# Antibody Fv design review: DUF503 domain-containing protein from Planctomycetota

Target sequence: MVIGVLQVELVVDGSTSLKDKRRVVKSLKDRLHREHQVSVAEVGMQDSMTTAVLGIVMAASDVKYAQGAMDKLVDKIMAGRGYYVQDHNLELLTGQ

Starting design, with the heavy chain (HC) and light chain (LC) each numbered sequentially: VH: QVQLLESGAVLARPGTSVKISCKASGFTFTNYQMHWVKQRPGQGLEWIGGNEIRNGLIMYDPKFQGRVTITADTSTSTVFMELSSLRSEDTAVYYCARRSKLSFAYWGQGTLVTVSS VL: DIQMTQSPSSLSASVGDRVTITCKASQDVDNILSWYQQKPEKAPKSLIYYADSLEDGVPSRFSGSGSGTDYTLTISSLQPEDFATYYCLQILDPPFTFGGGTKVEIK

The predicted pose of the binder on its target:
Amino acid sequence: MVIGVLQVELVVDGSTSLKDKRRVVKSLKDRLHREHQVSVAEVGMQDSMTTAVLGIVMAASDVKYAQGAMDKLVDKIMAGRGYYVQDHNLELLTGQ
Amino acid sequence: QVQLLESGAVLARPGTSVKISCKASGFTFTNYQMHWVKQRPGQGLEWIGGNEIRNGLIMYDPKFQGRVTITADTSTSTVFMELSSLRSEDTAVYYCARRSKLSFAYWGQGTLVTVSS
Amino acid sequence: DIQMTQSPSSLSASVGDRVTITCKASQDVDNILSWYQQKPEKAPKSLIYYADSLEDGVPSRFSGSGSGTDYTLTISSLQPEDFATYYCLQILDPPFTFGGGTKVEIK
Repeated sequence: MVIGVLQVELVVDGSTSLKDKRRVVKSLKDRLHREHQVSVAEVGMQDSMTTAVLGIVMAASDVKYAQGAMDKLVDKIMAGRGYYVQDHNLELLTGQ
Repeated sequence: QVQLLESGAVLARPGTSVKISCKASGFTFTNYQMHWVKQRPGQGLEWIGGNEIRNGLIMYDPKFQGRVTITADTSTSTVFMELSSLRSEDTAVYYCARRSKLSFAYWGQGTLVTVSS
Repeated sequence: DIQMTQSPSSLSASVGDRVTITCKASQDVDNILSWYQQKPEKAPKSLIYYADSLEDGVPSRFSGSGSGTDYTLTISSLQPEDFATYYCLQILDPPFTFGGGTKVEIK
């Protein structure tokens, strides 16, 4: 079993409230859930007016497939509008 | 452990300024927001403004805009609030608070500012 | 601006009573609402964050509920040490606003 783990630090440009930030982050989370087989949660910086940290995971049986799927996910997130990615970290966890 | 230690009580005259401080310890100062809250004697709590230290964002309640200046010194982990053109209604306790967990989770002990002629 | 209307402004109750305090927001605050207890001459103490999450060390007789614009703090069995003033706060959108407070007195 392979678990893909991606952590992304997003900065929402022009955000001056949690309301502004949460609208953009929710839109991204909804799109990721619609287009990918992943679990997405805000895992840090919840109080920040501008910055969000998302944790994204997927399960797969094959490392090559997991790597490819996670690479496409990163590309999708990097291409999104309304924010920019300040940092990200991708890991593949193998049980065996 | 998280501690917020505010500066001592102040007696001030109308029309002058006061600058109070809140020294933070027990956490990585730049990772949090620091906020100021006013409480007049026998009255409720009123938000003044805040500072998201990491990105330099400073916010003020419009009621205080132009009379309040919030600053921070990261080298000493200290936030400051300066209130100018003091009036009698500025007599209050001023709290600093750290925002975390979508709340004001930690509070200073309060600084009493007394404005009298 | 988001207005927070807290009720009642004061109440008297007996030890063991169930106490309910409400806050109504003028706009949806998306559960970014917290509850505070303040005793005389002391700083406020955080009780509840994110509408219904209990702060560490807060007795389980305290609970928060609600969503949207309507939020409630409940003390299931009032104790003598619960004599205090209680405030709600929204921090979704500046200016951040407190409710007017509820003074709870023990008979």

Nothing here was measured in a lab: structures and outcomes alike are computed predictions.

## The HC against target Asp47 to Met49

Trial 1 tries HC Glu52 to Tyr with HC Ser103 to Leu, and predicted binding drops sharply from the starting design. Glu52 packs against target Ser48 and hydrogen-bonds to it and to the Met49 backbone, while Ser103 only grazes Asp47. The variant cannot be placed reliably. A bulky ring may fit poorly in the carboxylate's polar niche, though Leu103 could also be responsible.

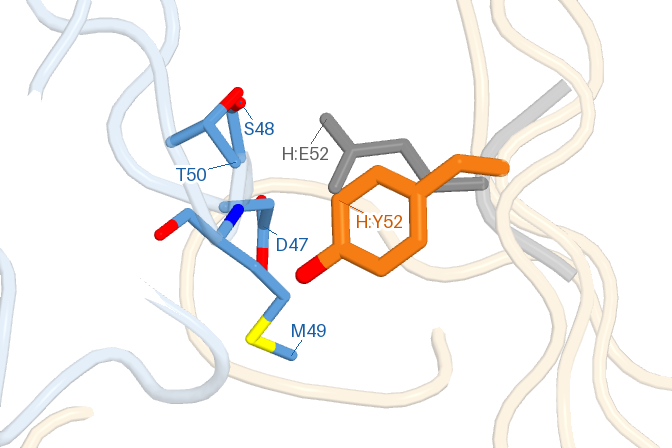
HC Glu52 to Tyr, overlaid on the earlier pose near target Asp47 to Thr50, with the old side chain gray, the new one orange and target residues blue. Each close-up shows one of several predicted models, with close polar atoms joined by dashes; the discussion ignores those that don't recur across predictions.

Trial 2 combines HC Glu52 to Asn, HC Arg99 to Leu and LC Asp93 to Tyr, and modelled binding strength shrinks greatly. Besides Glu52's bonds, this puts at risk Arg99's salt bridge to target Asp47, its packing on Leu18 and Asp47, and Asp93's hydrogen bond to Ser17. With no dependable pose, the three effects cannot be separated.

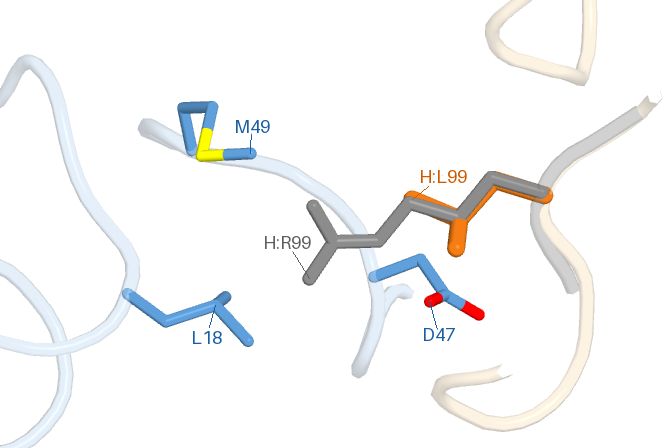
HC Arg99 to Leu, overlaid on the earlier pose near target Leu18, Asp47 and Met49.

## The LC against the target helix, and nearby HC loops

Trial 3, LC Ile91 to Arg with LC Leu92 to Phe, is predicted to be far worse than the starting design. Leu92 packs on target Leu18 and Lys19 and bonds to both, backbone to backbone, while Ile91 brushes Leu18. The new pose is uncertain, but arginine plausibly suits neither that hydrophobic neighbor nor the positively charged helix.

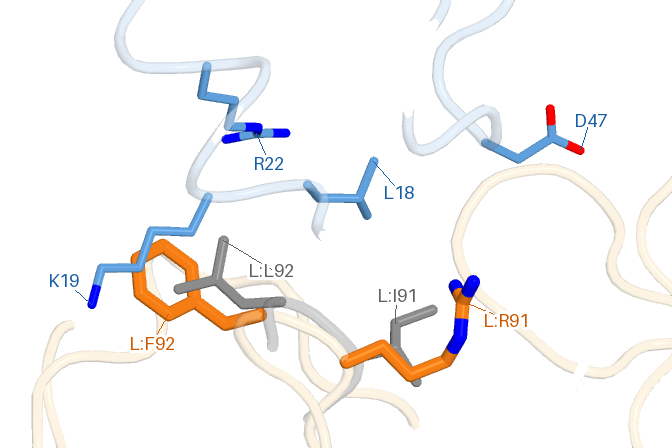
LC Ile91 to Arg and Leu92 to Phe near target Leu18, Lys19, Arg22 and Asp47.

Trial 4 makes LC Asp30 to Glu and LC Leu92 to Ala, and the variant may well bind much less tightly, by prediction. No reliable pose emerges. Glutamate keeps the charge that pairs Asp30 with target Arg22 but lengthens its reach, and alanine offers little to pack on Leu18 and Lys19.

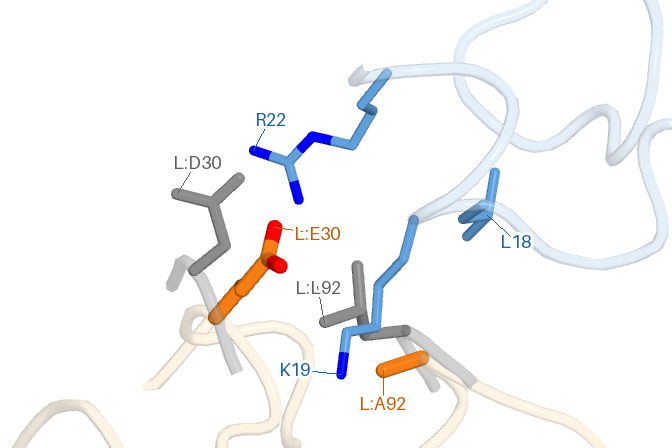
LC Asp30 to Glu and Leu92 to Ala near target Leu18, Lys19 and Arg22.

Trial 5 brings together HC Leu102 to Trp, HC Ser103 to His and LC Pro94 to Asp. All told, it is expected to bind far more weakly. Leu102 packs on target Gln46 and Asp47 and bonds to Asp47 through its backbone, and Pro94 rests on Ser17. The variant's placement is unresolved; crowding in CDR-H3 or a loosened CDR-L3 could be the cause.

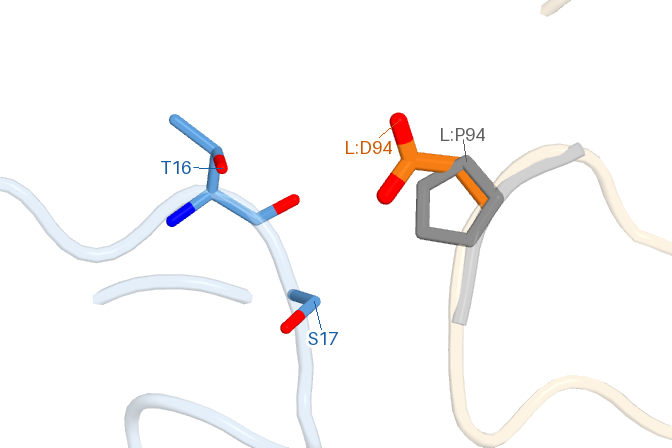
LC Pro94 to Asp, overlaid on the earlier pose near target Thr16 and Ser17.

Trial 6 tries HC Leu57 to Gly with LC Ile32 to Leu, and computed binding falls steeply. Leu57 packs on target Met49, and Ile32 on Arg22. No trustworthy pose results, but glycine would remove a hydrophobic contact outright, whereas leucine only reshapes one.

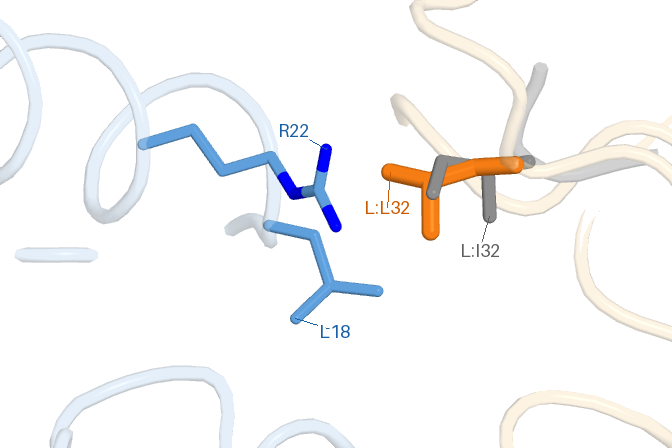
LC Ile32 to Leu near target Leu18 and Arg22.

Trial 7 pairs HC Arg54 to Thr with LC Ile32 to Leu, and predicted binding strength grows, making this the current lead. Thr54 gives up arginine's salt bridge to target Glu9 and its packing on Met45. Leu32 keeps Arg22 and also reaches Leu18, which now packs against LC Ile91 instead of HC Arg99 and LC Leu92. New hydrogen bonds link Arg99 to the Asp47 backbone and the LC Asp30 backbone to Arg22. Better seating on the helix may explain the gain, though neither substitution is isolated. Leu32's presence here points to Gly57 as the likelier problem in trial 6.

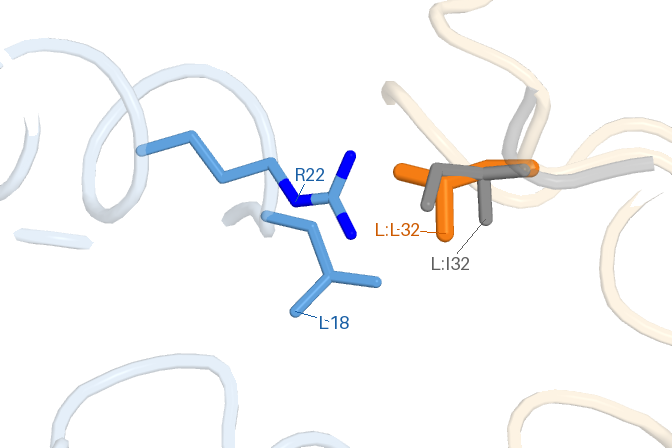
LC Ile32 to Leu beside target Leu18 and Arg22.

## Contacts around target Ser48, Asp47 and Lys19

Trial 8, HC Glu52 to Phe with LC Tyr50 to Gln, is modelled as far worse than the current lead and has no settled pose. Tyr50 only skims target Arg22, so suspicion falls on Phe52, whose ring cannot reproduce the hydrogen bonds to Ser48 and Met49.

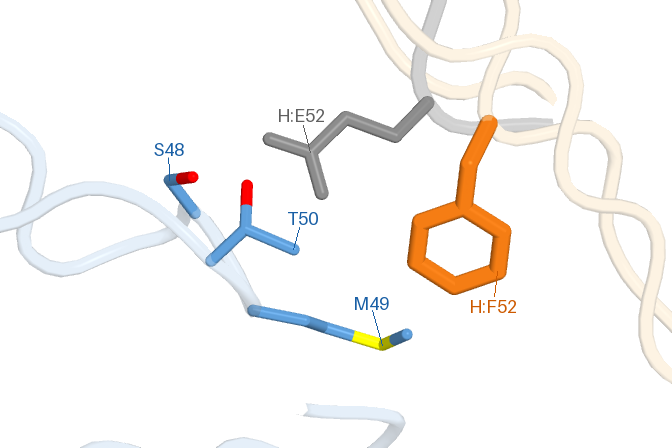
HC Glu52 to Phe near target Ser48, Met49 and Thr50.

Trial 9 makes HC Arg99 to Ser and LC Leu92 to Tyr, and the variant is predicted to bind more tightly than the current lead, which it replaces. Ser99 hardly meets target Asp47, so the salt bridge is dispensable here. Tyr92 keeps the packing and backbone bond with Lys19, but not the bond with Leu18. Hydrogen bonds from LC Gln27 to Lys19 and LC Asp93 to Ser17 also disappear. These mostly lost contacts do not explain the gain.

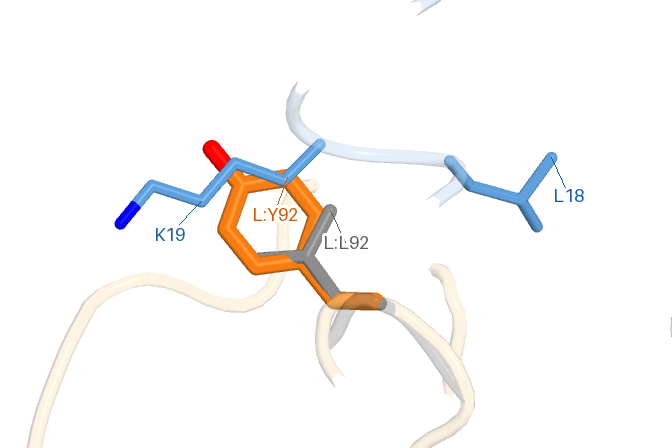
LC Leu92 to Tyr beside target Leu18 and Lys19.

## Target Thr16, Arg22 and Met49

Trial 10 combines LC Tyr50 to Phe, LC Asp93 to Tyr and LC Pro94 to Leu, and the variant is expected to bind much more weakly. In the current lead, Tyr50 hydrogen-bonds to target Arg22, which phenylalanine cannot do. Tyr93 packs on Ser17 as well as Lys19 but removes a negative charge beside that lysine. Leu94 trades proline's packing on Ser17 for a glancing touch on Thr16. HC Leu57 loses its Thr16 contact, and added contacts from HC Gln33 and Ser99 to Asp47 evidently do not compensate.

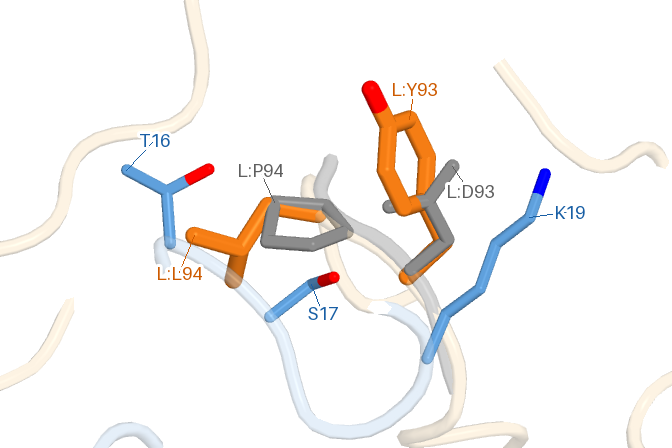
LC Asp93 to Tyr and Pro94 to Leu near target Thr16, Ser17 and Lys19.

Trial 11 tries HC Leu57 to Asp with HC Leu102 to Arg, and predicted binding drops heavily. Asp57 abandons the packing on target Thr16 and Met49 and only grazes Thr50, plausibly because a short, charged side chain is a poor partner for methionine. Arg102 keeps the Gln46 packing and its backbone bond to Asp47. It gains a salt bridge to Glu42 but sits near the like-charged Arg22.

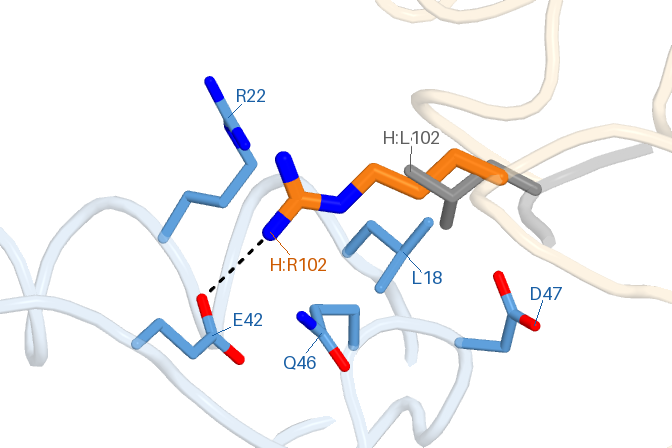
HC Leu102 to Arg among target Leu18, Arg22, Glu42, Gln46 and Asp47.

In trial 12, LC Tyr50 to Phe with LC Phe96 to Ile, modelled binding strength persists at about the same level, and the current lead stays. The hydrogen bond to target Arg22 and Phe96's packing on Met49 both go, so neither appears essential. This suggests that trial 10's loss comes mainly from LC position 93 or 94.

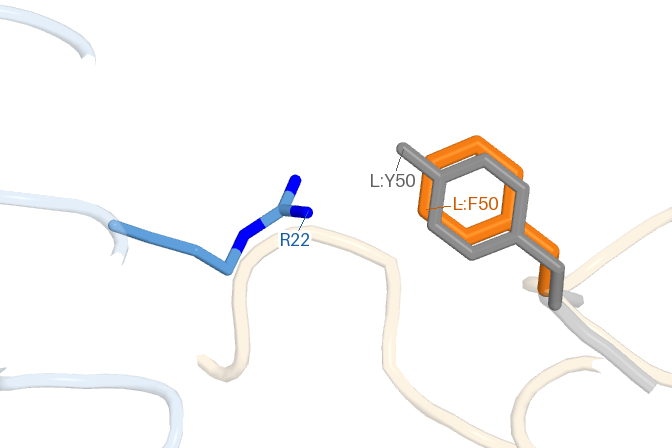
LC Tyr50 to Phe beside target Arg22.

## The loops around target Gln46 to Ser48

Trial 13, HC Leu102 to Arg with LC Phe96 to Val, is predicted to be roughly equivalent to the current lead and is not kept. Val96 lets go of target Met49. Arg102 again holds Gln46 and Asp47 and lies near Arg22, this time without the Glu42 bridge. Since arginine is tolerated here, Asp57 is the likelier liability in trial 11.

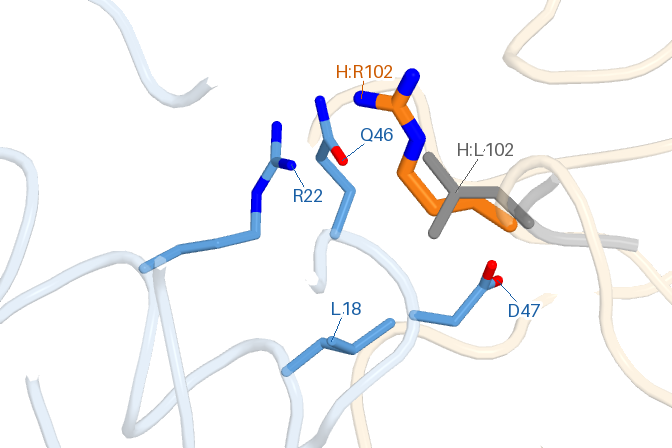
HC Leu102 to Arg near target Leu18, Arg22, Gln46 and Asp47.

Trial 14 makes HC Ser100 to Gly, HC Lys101 to Asn and LC Glu55 to Gln. The variant may well bind more tightly, by prediction, and becomes the current lead. Position 100 still only brushes target Asp47, Asn101 keeps the backbone bond to it, and HC Leu102 stops packing on it. LC position 55 has no lasting target contact before or after. Glycine might relax the loop, but the contacts offer no clear reason for the gain.

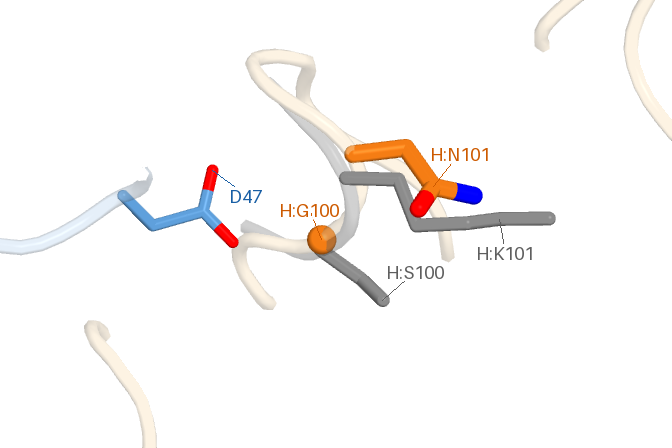
HC Ser100 to Gly and Lys101 to Asn beside target Asp47.

Trial 15 combines HC Glu52 to Arg, HC Ser99 to Arg and LC Tyr50 to Pro. All told, it is predicted to bind far more weakly, with no credible pose. Arg52 reverses the charge facing target Ser48 and Met49, Arg99 restores bulk where serine now packs on Asp47, and Pro50 cannot keep the bond to Arg22. Any of these could contribute.

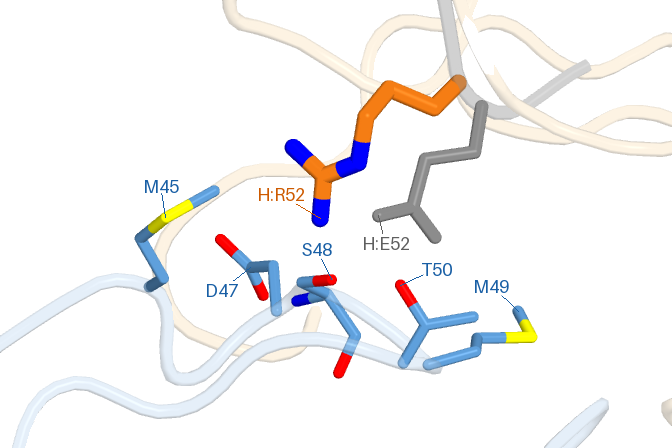
HC Glu52 to Arg, overlaid on the earlier pose near target Met45 and Asp47 to Thr50.

## What this target wants from a binder

The best design is the trial 14 variant, with a confidently modelled interface and far stronger predicted binding than the start. It carries HC Thr54, Ser99, Gly100 and Asn101, and LC Leu32, Gln55 and Tyr92.

Final sequence: VH: QVQLLESGAVLARPGTSVKISCKASGFTFTNYQMHWVKQRPGQGLEWIGGNEITNGLIMYDPKFQGRVTITADTSTSTVFMELSSLRSEDTAVYYCARSGNLSFAYWGQGTLVTVSS VL: DIQMTQSPSSLSASVGDRVTITCKASQDVDNLLSWYQQKPEKAPKSLIYYADSLQDGVPSRFSGSGSGTDYTLTISSLQPEDFATYYCLQIYDPPFTFGGGTKVEIK

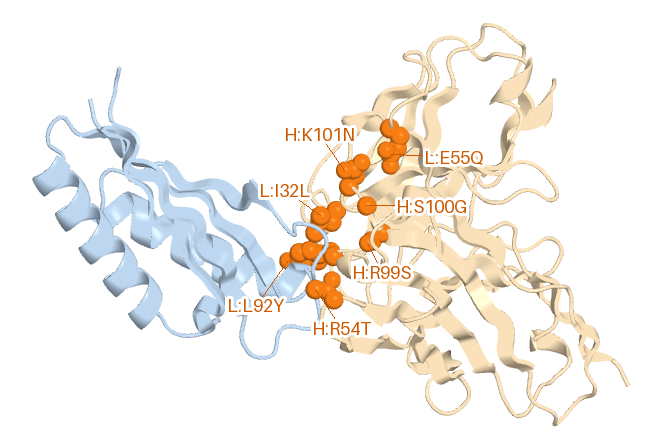
The whole final complex, with the target pale blue, the binder pale orange and side chains that differ from the start as orange spheres.

On the target's Gln46 to Thr50 loop, the predictions favor HC Glu52 bonding to Ser48 and Met49, with hydrophobic HC Leu57 and Met59 against Met49. HC Gln33 and Asn55, never varied, add hydrogen bonds to Asp47 and Thr50. Asp47 is also held by the backbone of HC positions 101 and 102, and a small serine suffices at HC 99.

On the target's Ser17 to Arg22 stretch, they favor acidic LC Asp30 and Asp93 opposite Arg22 and Lys19, aliphatic LC Leu32 and Ile91 on Leu18, LC Tyr92 against Lys19, and LC Pro94 on Ser17.

There is some latitude at LC 50 (Phe), LC 96 (Ile or Val) and HC 102 (Arg), and salt bridges to target Glu9 and Asp47 appear unnecessary. The predictions argue against replacing HC Glu52, putting glycine or aspartate at HC 57, and disturbing LC Asp93 or Pro94. Each caution is an inference, because every variant carried more than one substitution.